Changing the interface of a nanobody designed against a DUF6086 family protein

The starting design is a nanobody (VHH) that sets its three binding loops, the CDRs, against strands and adjoining loops of a DUF6086 family protein from an unclassified Undibacterium.

Target sequence: MGYWIGIGDKSIWQPSLTIGKLFIAQIRVMENVLKLESGFVEQASDMFDIHEDQLNVFIAKLCEFQTESRHVVLKSQLLPTLAIMIELFKRVNSGNFEKLLVSEELLAISAEVSKSMPS

Starting nanobody: QVQLQESGGGLVQAGGSLRLSCAASGSISSIYLMGWYRQAPGKEREFVAGILRNGRALYADSVKGRFTISRDNAKNTVYLQMNSLKPEDTAVYYCAVALRYNPRPKYVSEEAYDYWGQGTQVTVSS

Predicted complex (target, then binder):
């Protein structure tokens, strides 16, 4: 049994235990860096609820950070987590996706990882 | 508007099992969240287990692996199978439900629940 990440009773992503732990840990680090709540709210050790209004703000800021930075290390550090978040955002709020500042590289990586992100 | 009826409590020896039931009745189209809380003498009421409409469950660490929550949506009934009971499980067990999703409160918080049962006593002897 892995992690459950959803909204209400709708499942958005069910990663393995290891992938889920890693993803959430990365999100918590990014919350601290940005001084923002991400919208991933722990309901149990393996169950998270997505608060859409917080997620919308958080991902927009991360995308801006990743796209506008000239620092190669920072851009590289953000890509893996942000690629997953792009797919989650599409599942949660596809109507606002076009407002995100997303590079072609990020879109390509997100499309690839999405193939292994069961709902 | 919603009434909760708990049953299945009683006296059991340590290591034994009990199964609690709670049926919800009244003006109900669906129930989003069903849960169990308990309160031992001289202690605050604490979360035991909760279950979403889709069957996803969560447990307090103290009962994980020993207790199993389940629900029957057609009967608006939640169950708590309690195995490997210990004297520290002795408490009044309360059923609680929320009819609709509310994103604000955590499911372990009493604030997440709209209606409460009157409680059923579980006593585990050594």
């Amino acid at each position: 049994m892995g992690y459950w990440i959803g909204i209400g009773d709708k499942s958005i992503w069910q990663p393995s235990l290891t992938i889920g732990k890693l993803f959430i840990a990365q999100i918590r680090v990014m919350e601290n860096v940005l001084k923002l709540e991400s919208g991933f709210v722990e309901q149990a050790s393996d169950m998270f609820d997505i608060h859409e209004d917080q997620l919308n703000v958080f991902i927009a800021k991360l995308c801006e950070f990743q796209t506008e930075s000239r620092h190669v290390v920072l851009k590289s550090q953000l890509l893996p987590t942000l690629a997953i978040m792009i797919e989650l955002f599409k599942r949660v709020n596809s109507g606002n996706f076009e407002k995100l500042l997303v590079s072609e590289e990020l879109l390509a990586i997100s499309a690839e990882v999405s193939k292994s992100m069961p709902s | 508007q919603v009434q909760l009826q708990e049953s299945g409590g009683g006296l059991v020896q340590a290591g034994g099992s009990l199964r609690l039931s709670c049926a919800a009745s009244g003006s109900i189209s669906s129930i989003y969240l069903m849960g169990w809380y308990r309160q031992a003498p001289g202690k605050e009421r604490e979360f035991v287990a909760g279950i979403l409409r889709n069957g996803r469950a969560l447990y307090a660490d103290s009962v994980k692996g020993r207790f199993t929550i389940s629900r029957d949506n057609a009967k608006n009934t939640v169950y708590l199978q309690m195995n490997s009971l210990k004297p520290e499980d002795t408490a009044v067990y309360y059923c609680a439900v929320a009819l609709r999703y509310n994103p604000r409160p955590k499911y372990v918080s009493e604030e997440a629940y709209d209606y409460w049962g009157q409680g059923t006593q579980v006593t585990v002897s050594s």

Numbering runs sequentially along each chain, without an antibody scheme. The nanobody's Y32 in CDR1, with R53 and N54 in CDR2, holds the target loop containing G8 and D9. Further along CDR2, R56 lies against target W4 and M47 and pairs with target D46, while L58 touches target A44. In CDR3, Y101 reaches target D49, P103 meets target H51, and Y107 rests on target Q43 and M47.

Nothing here is measured in a lab: the structures are predicted, and each effect is judged from a computed score for the interface. Every mutant is made from, and compared with, the best design so far, called the parent.

The first mutant combines L58->F and Y101->R. L58 touches target A44, while Y101 lies against target I7, G8 and D49 and hydrogen-bonds to that aspartate. The mutant is a better predicted binder and becomes the parent. F58 reaches target M47 as well as A44. R101 stays on target G8, forms a salt bridge with D49 and hydrogen-bonds to the backbone of I50. The nanobody's L52 also settles against target W4, D9 and M47. Fuller hydrophobic packing and charge pairing are both plausible benefits, but their shares cannot be separated.

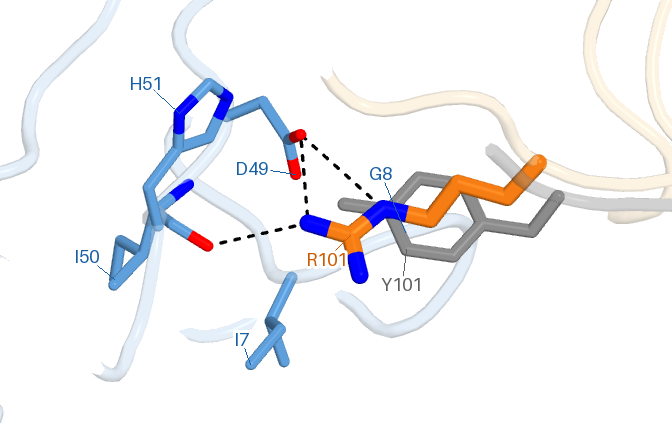
Y101->R is shown with the old side chain gray, the new one orange, and target I7, G8, D49, I50 and H51 blue. Dashes in these pictures mark polar contacts in a single prediction; a bond that most other predictions lack is treated as absent in the text.

Next come R101->Y and R104->Y, both in CDR3. R101 engages target G8, D49 and I50, whereas R104 has no consistent partner. This mutant ranks far worse. Y104 finds target H51, but Y101 offers target D49 only a neutral hydrogen bond and loses the link to I50. The nanobody's L52 and R53 also lose some packing. The missing salt bridge is a likely cause, though the swap at 104 may contribute.

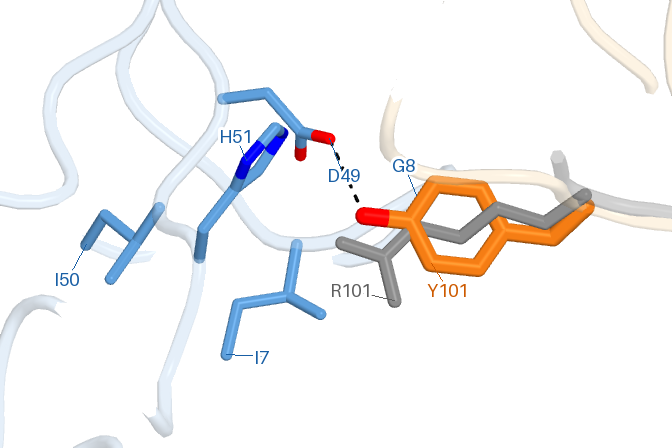
R101->Y is shown beside target I7, G8, D49, I50 and H51.

P105->Q replaces a CDR3 proline that only grazes target Q43. The calculation disfavors it. Glutamine makes no more contact than proline did, and although the nanobody's Y32 gains a hydrogen bond to the backbone of target D9, its P103 stops packing against target H51. Proline restricts the backbone, so it may serve here by shaping the loop.

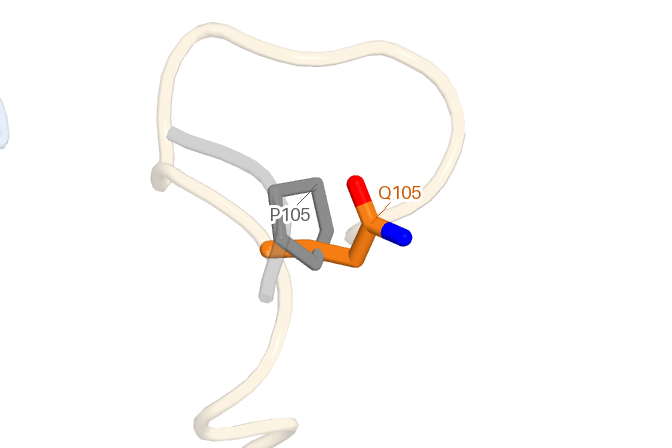
P105->Q is shown with no target residue near enough to draw.

In CDR1, Y32->K puts a flexible, charged chain in place of a ring lying on target G8 and D9. The result is far inferior by the score, and the prediction no longer places the nanobody reliably. Glycine leaves the target's backbone exposed, and a flat ring probably covers that surface better than lysine can, even with an aspartate nearby.

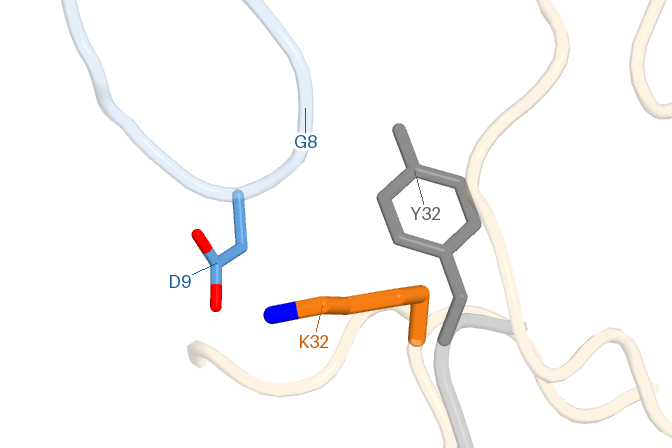
Y32->K is shown next to target G8 and D9.

Another CDR3 mutant pairs P105->G with Y107->R. P105 is at the fringe of the site, while Y107 rests on target Q43 and M47 and hydrogen-bonds to Q43 through its own backbone. The pair makes a much poorer predicted binder. R107 keeps those contacts and adds a salt bridge to target D49 and a hydrogen bond to the backbone of G8, yet the nanobody's P103 and V108 lose their packing on target H51 and A44. Glycine may loosen the loop, or arginine may displace it. Extra bonds at one residue do not guarantee a better interface.

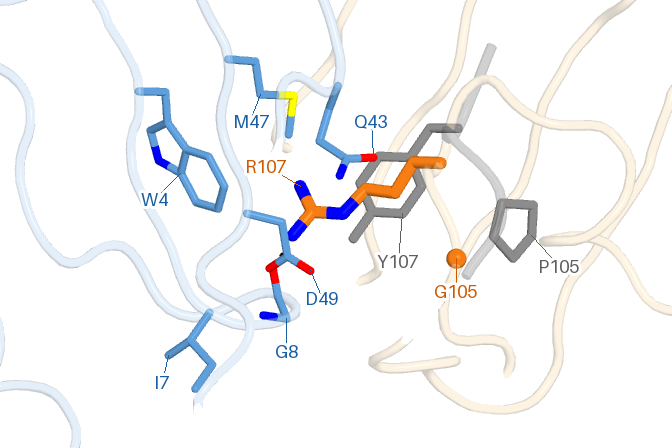
Y107->R and P105->G are shown with target residues including G8, Q43, M47 and D49.

R53->K keeps the positive charge of a CDR2 residue that lies against target D9 and forms a salt bridge with it. The mutant ranks worse. Lysine scarcely reaches the aspartate, and the bridge is gone. Arginine's greater length and forked tip probably matter as well as its charge.

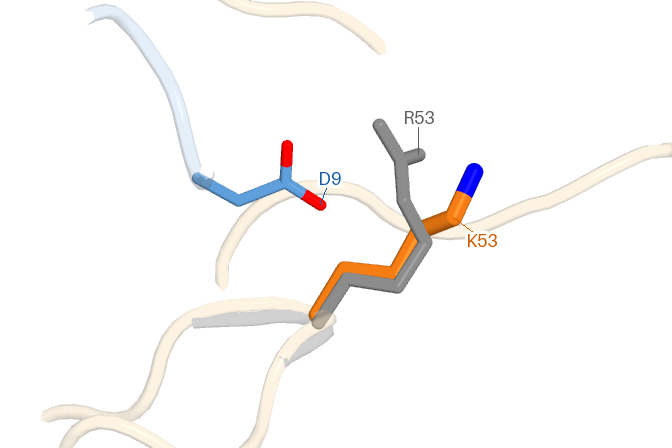
R53->K is shown beside target D9.

P103->L and Y107->T are tried together in CDR3. P103 touches target H51 and bonds to it through its backbone, and Y107 covers target Q43 and M47. The combination is disfavored by the calculation. L103 still touches target H51, but T107 only skims target V41, E42 and Q43, and the nanobody's V108 leaves target A44. New polar links from framework D61 and K64 to target S45 and D46 do not make up the difference. Losing the large ring seems the likelier problem, though this mutant alone cannot show it.

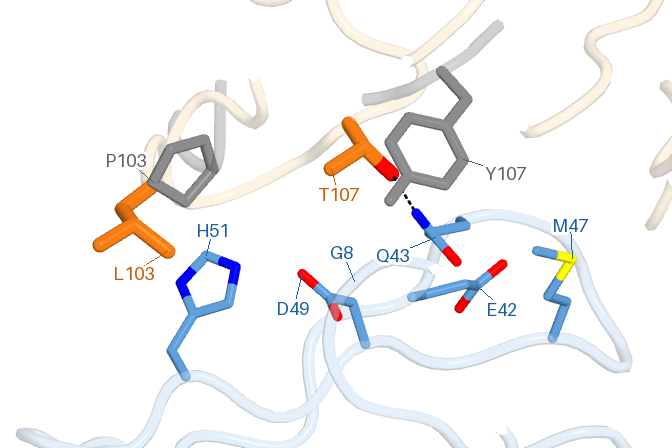
Y107->T and P103->L are shown with target residues including E42, Q43, M47 and H51.

The next pair is R53->A and Y107->N, changing the arginine paired with target D9 and the ring on target Q43 and M47. It ranks far worse, and no dependable bound arrangement emerges. Shortening side chains in both CDR2 and CDR3 probably removes support from two parts of the site at once.

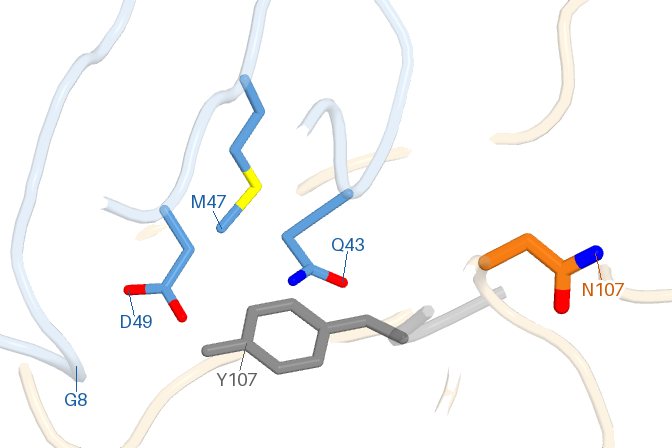
Y107->N is shown with the mutant laid onto the parent's pose, near target G8, Q43, M47 and D49.

K106->P alters a CDR3 lysine that only brushes target E42 and Q43. The mutant ranks about level with the parent, which is retained. Proline sits against target Q43, and the neighboring Y107 gains a backbone-to-backbone hydrogen bond with that same residue. The contacts do not explain why these additions bring no gain.

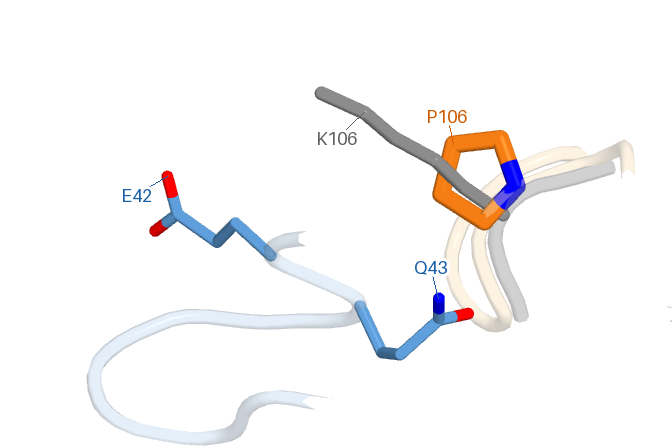
K106->P is shown next to target E42 and Q43.

R56->Y in CDR2 comes with K106->A in CDR3. In this parent, R56 touches only target W4, and K106 remains marginal. The mutant is superior by the score, and both swaps are carried forward. Y56 spans target W4 and M47, A106 rests on target Q43, and the nanobody's Y107 again gains the bond between backbones. A ring should suit tryptophan and methionine, and a small residue may let CDR3 approach more closely, but neither swap can be credited alone.

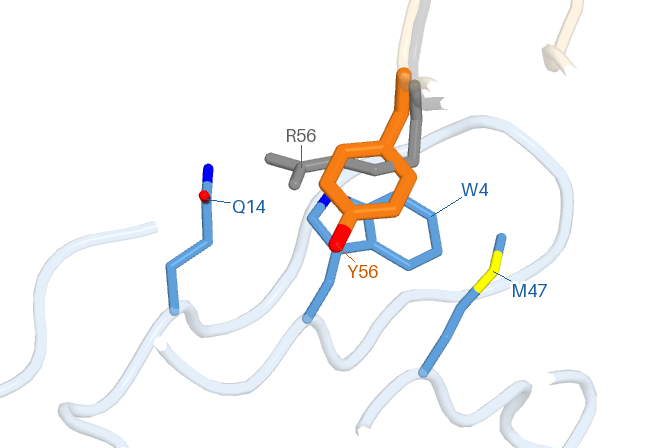
R56->Y is shown with target W4, Q14 and M47.

R101->Q removes the charge from the CDR3 residue that touches target G8, pairs with D49 and bonds to the backbone of I50. The calculation strongly disfavors it, leaving the pose too uncertain for contacts to be read. Glutamine can still donate hydrogen bonds, so the position seems to depend on arginine's charge, reach or both.

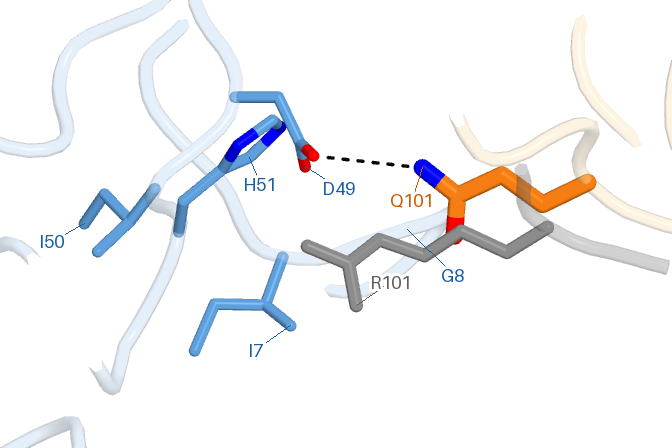
R101->Q is shown beside target I7, G8, D49, I50 and H51.

Y32->N returns to CDR1, where the tyrosine now covers target G8 and D9 and hydrogen-bonds to the G8 backbone. This is a far poorer predicted binder, with no trustworthy placement on the target. As with lysine, the likely loss is the broad ring, which a small polar group cannot replace.

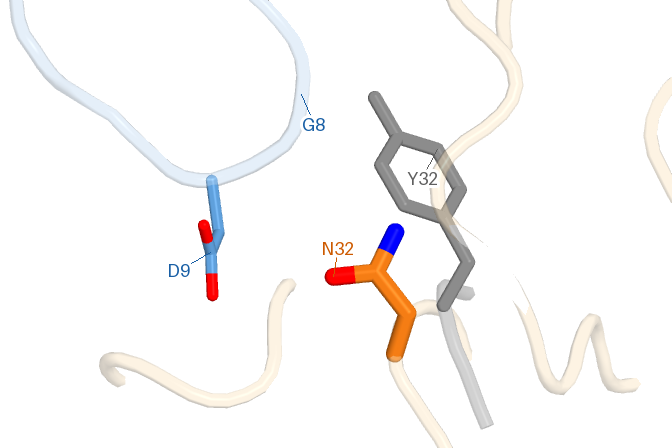
Y32->N is shown next to target G8 and D9.

Y107->E puts an acid at the CDR3 position that lies over target Q43 and M47 and makes backbone hydrogen bonds with Q43. By the score it is far inferior, and the prediction settles on no clear pose. Glutamate gives up aromatic surface and may also be repelled by nearby target D49.

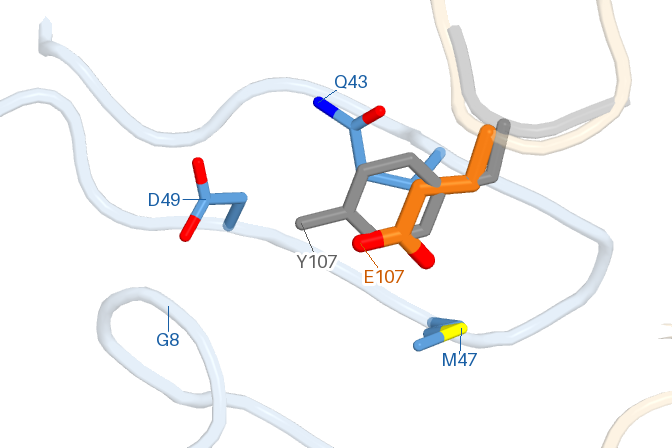
Y107->E is shown with the mutant laid onto the parent's pose, near target G8, Q43, M47 and D49.

P103->L is now tried alone, replacing the CDR3 proline whose backbone hydrogen-bonds to target H51. It ranks better and becomes the parent. Leucine gives up that bond and packs against the histidine, suggesting that a larger nonpolar side chain suits this spot. The result also points to Y107->T as the burden in the earlier pair, although the parent has changed since then.

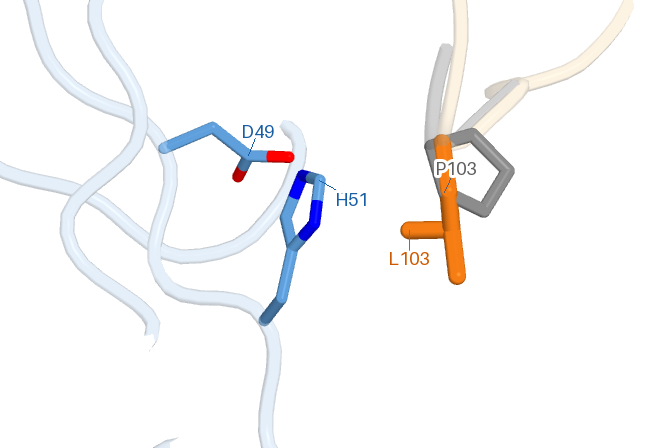
P103->L is shown with target D49 and H51.

Y56->R restores the original CDR2 residue in place of the ring spanning target W4 and M47. The calculation shows little preference, so the parent keeps Y56. Arginine stays on target W4 and trades the M47 contact for a hydrogen bond to target Q14. Either large side chain apparently serves, which cautions against assigning the earlier gain to tyrosine alone.

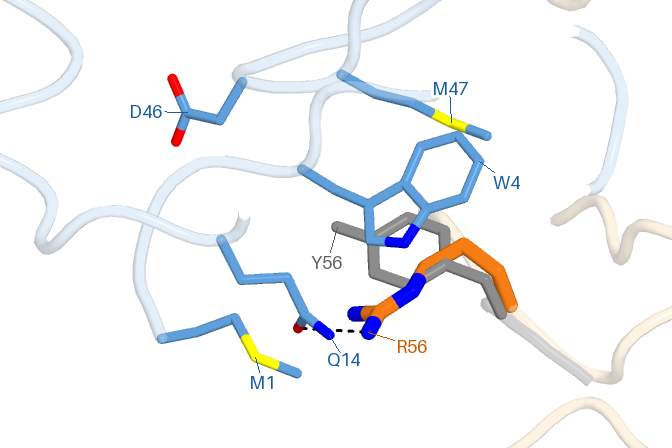
Y56->R is shown among target M1, W4, Q14, D46 and M47.

Y32->F removes just the hydroxyl from the CDR1 residue that lies on target G8 and D9 and bonds to the G8 backbone. The calculation favors this swap, and it joins the parent. F32 keeps the packing without the hydrogen bond, and the nanobody's Y107 loses its backbone-to-backbone bond with target Q43. Set beside lysine and asparagine, this suggests that the ring is what counts, though the contacts do not explain why phenylalanine beats tyrosine.

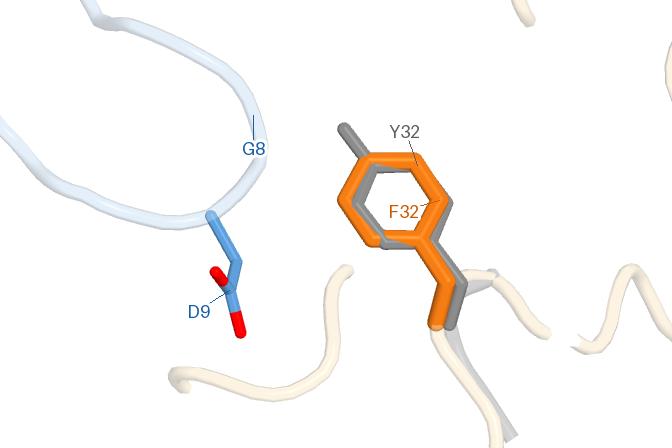
Y32->F is shown next to target G8 and D9.

Y56->G deletes the CDR2 side chain covering target W4 and M47. The mutant is a poorer predicted binder. Glycine hardly meets either residue, and the nanobody's N54 loses its hydrogen bond to the backbone of target D9, while framework K64 gains one to target S45. Since tyrosine and arginine both serve here, the position probably needs bulk over the tryptophan, and glycine may also make the loop floppier.

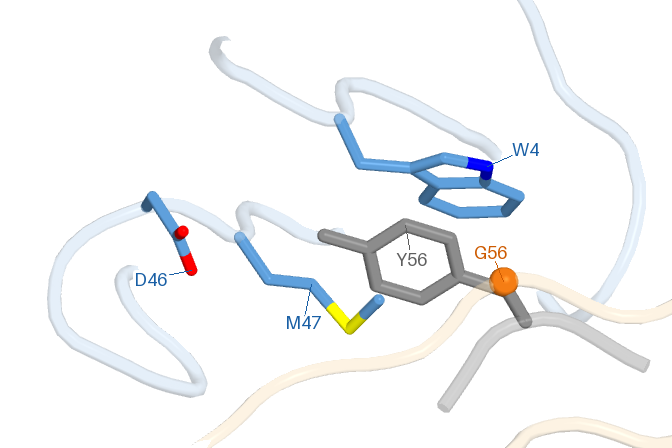
Y56->G is shown with target W4, D46 and M47.

Y56->R is then combined with R101->K. Y56 covers target W4 and M47, and R101 engages target G8, D49 and I50. The mutant ranks far worse. R56 keeps only the tryptophan contact. K101 still touches target G8 and pairs with D49 but loses the bond to the I50 backbone, and the nanobody's L103 comes off target H51. Because Y56->R alone makes little difference in an earlier parent, lysine is the likelier cause. Arginine's tip can serve two partners at once, which lysine does not manage here.

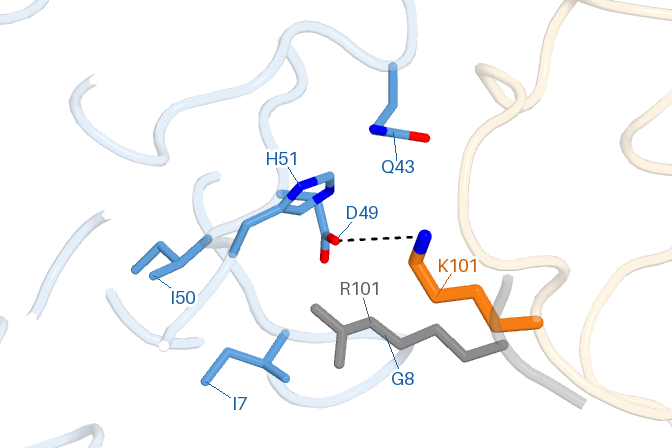
R101->K is shown with target residues including G8, D49, I50 and H51.

The best design overall carries Y32->F, R56->Y, L58->F, Y101->R, P103->L and K106->A. It is a far better predicted binder than the starting nanobody, and its interface is modelled with confidence.

Final sequence: QVQLQESGGGLVQAGGSLRLSCAASGSISSIFLMGWYRQAPGKEREFVAGILRNGYAFYADSVKGRFTISRDNAKNTVYLQMNSLKPEDTAVYYCAVALRRNLRPAYVSEEAYDYWGQGTQVTVSS

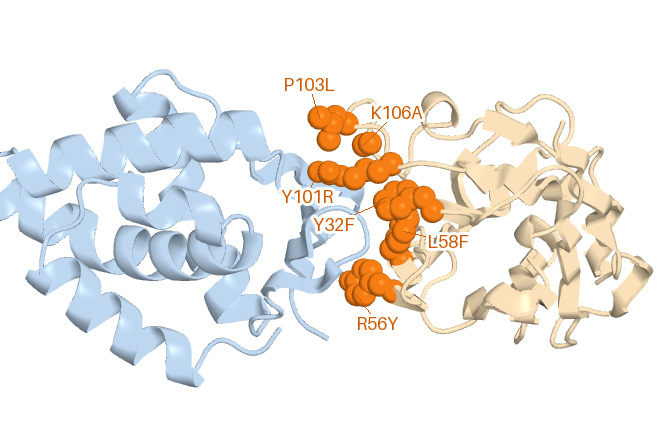
The whole final complex is shown with the target pale blue, the nanobody pale orange, and side chains that differ from the start as orange spheres.

Against this target, the predictions favor two arginines placed on aspartates: nanobody R53 on target D9, and nanobody R101 on target D49 and the I50 backbone. They favor a ring at nanobody position 32, preferably phenylalanine, over target G8 and D9, and tyrosine at 107 over target Q43 and M47. The target patch of W4, A44 and M47 is covered by the nanobody's L52, F58 and a large residue at 56, either tyrosine or arginine, while leucine at 103 suits target H51. The nanobody's N54, A106 and V108 complete the interface, although their individual worth, like that of L52 and F58, is untested.

The predictions argue against treating lysine as a substitute for either arginine, against neutral replacements at 101, and against exchanging the rings at 32 and 107 for charged or small polar side chains. They also disfavor glycine at 56 and the loss of P105, which may hold CDR3 in shape while hardly touching the target itself.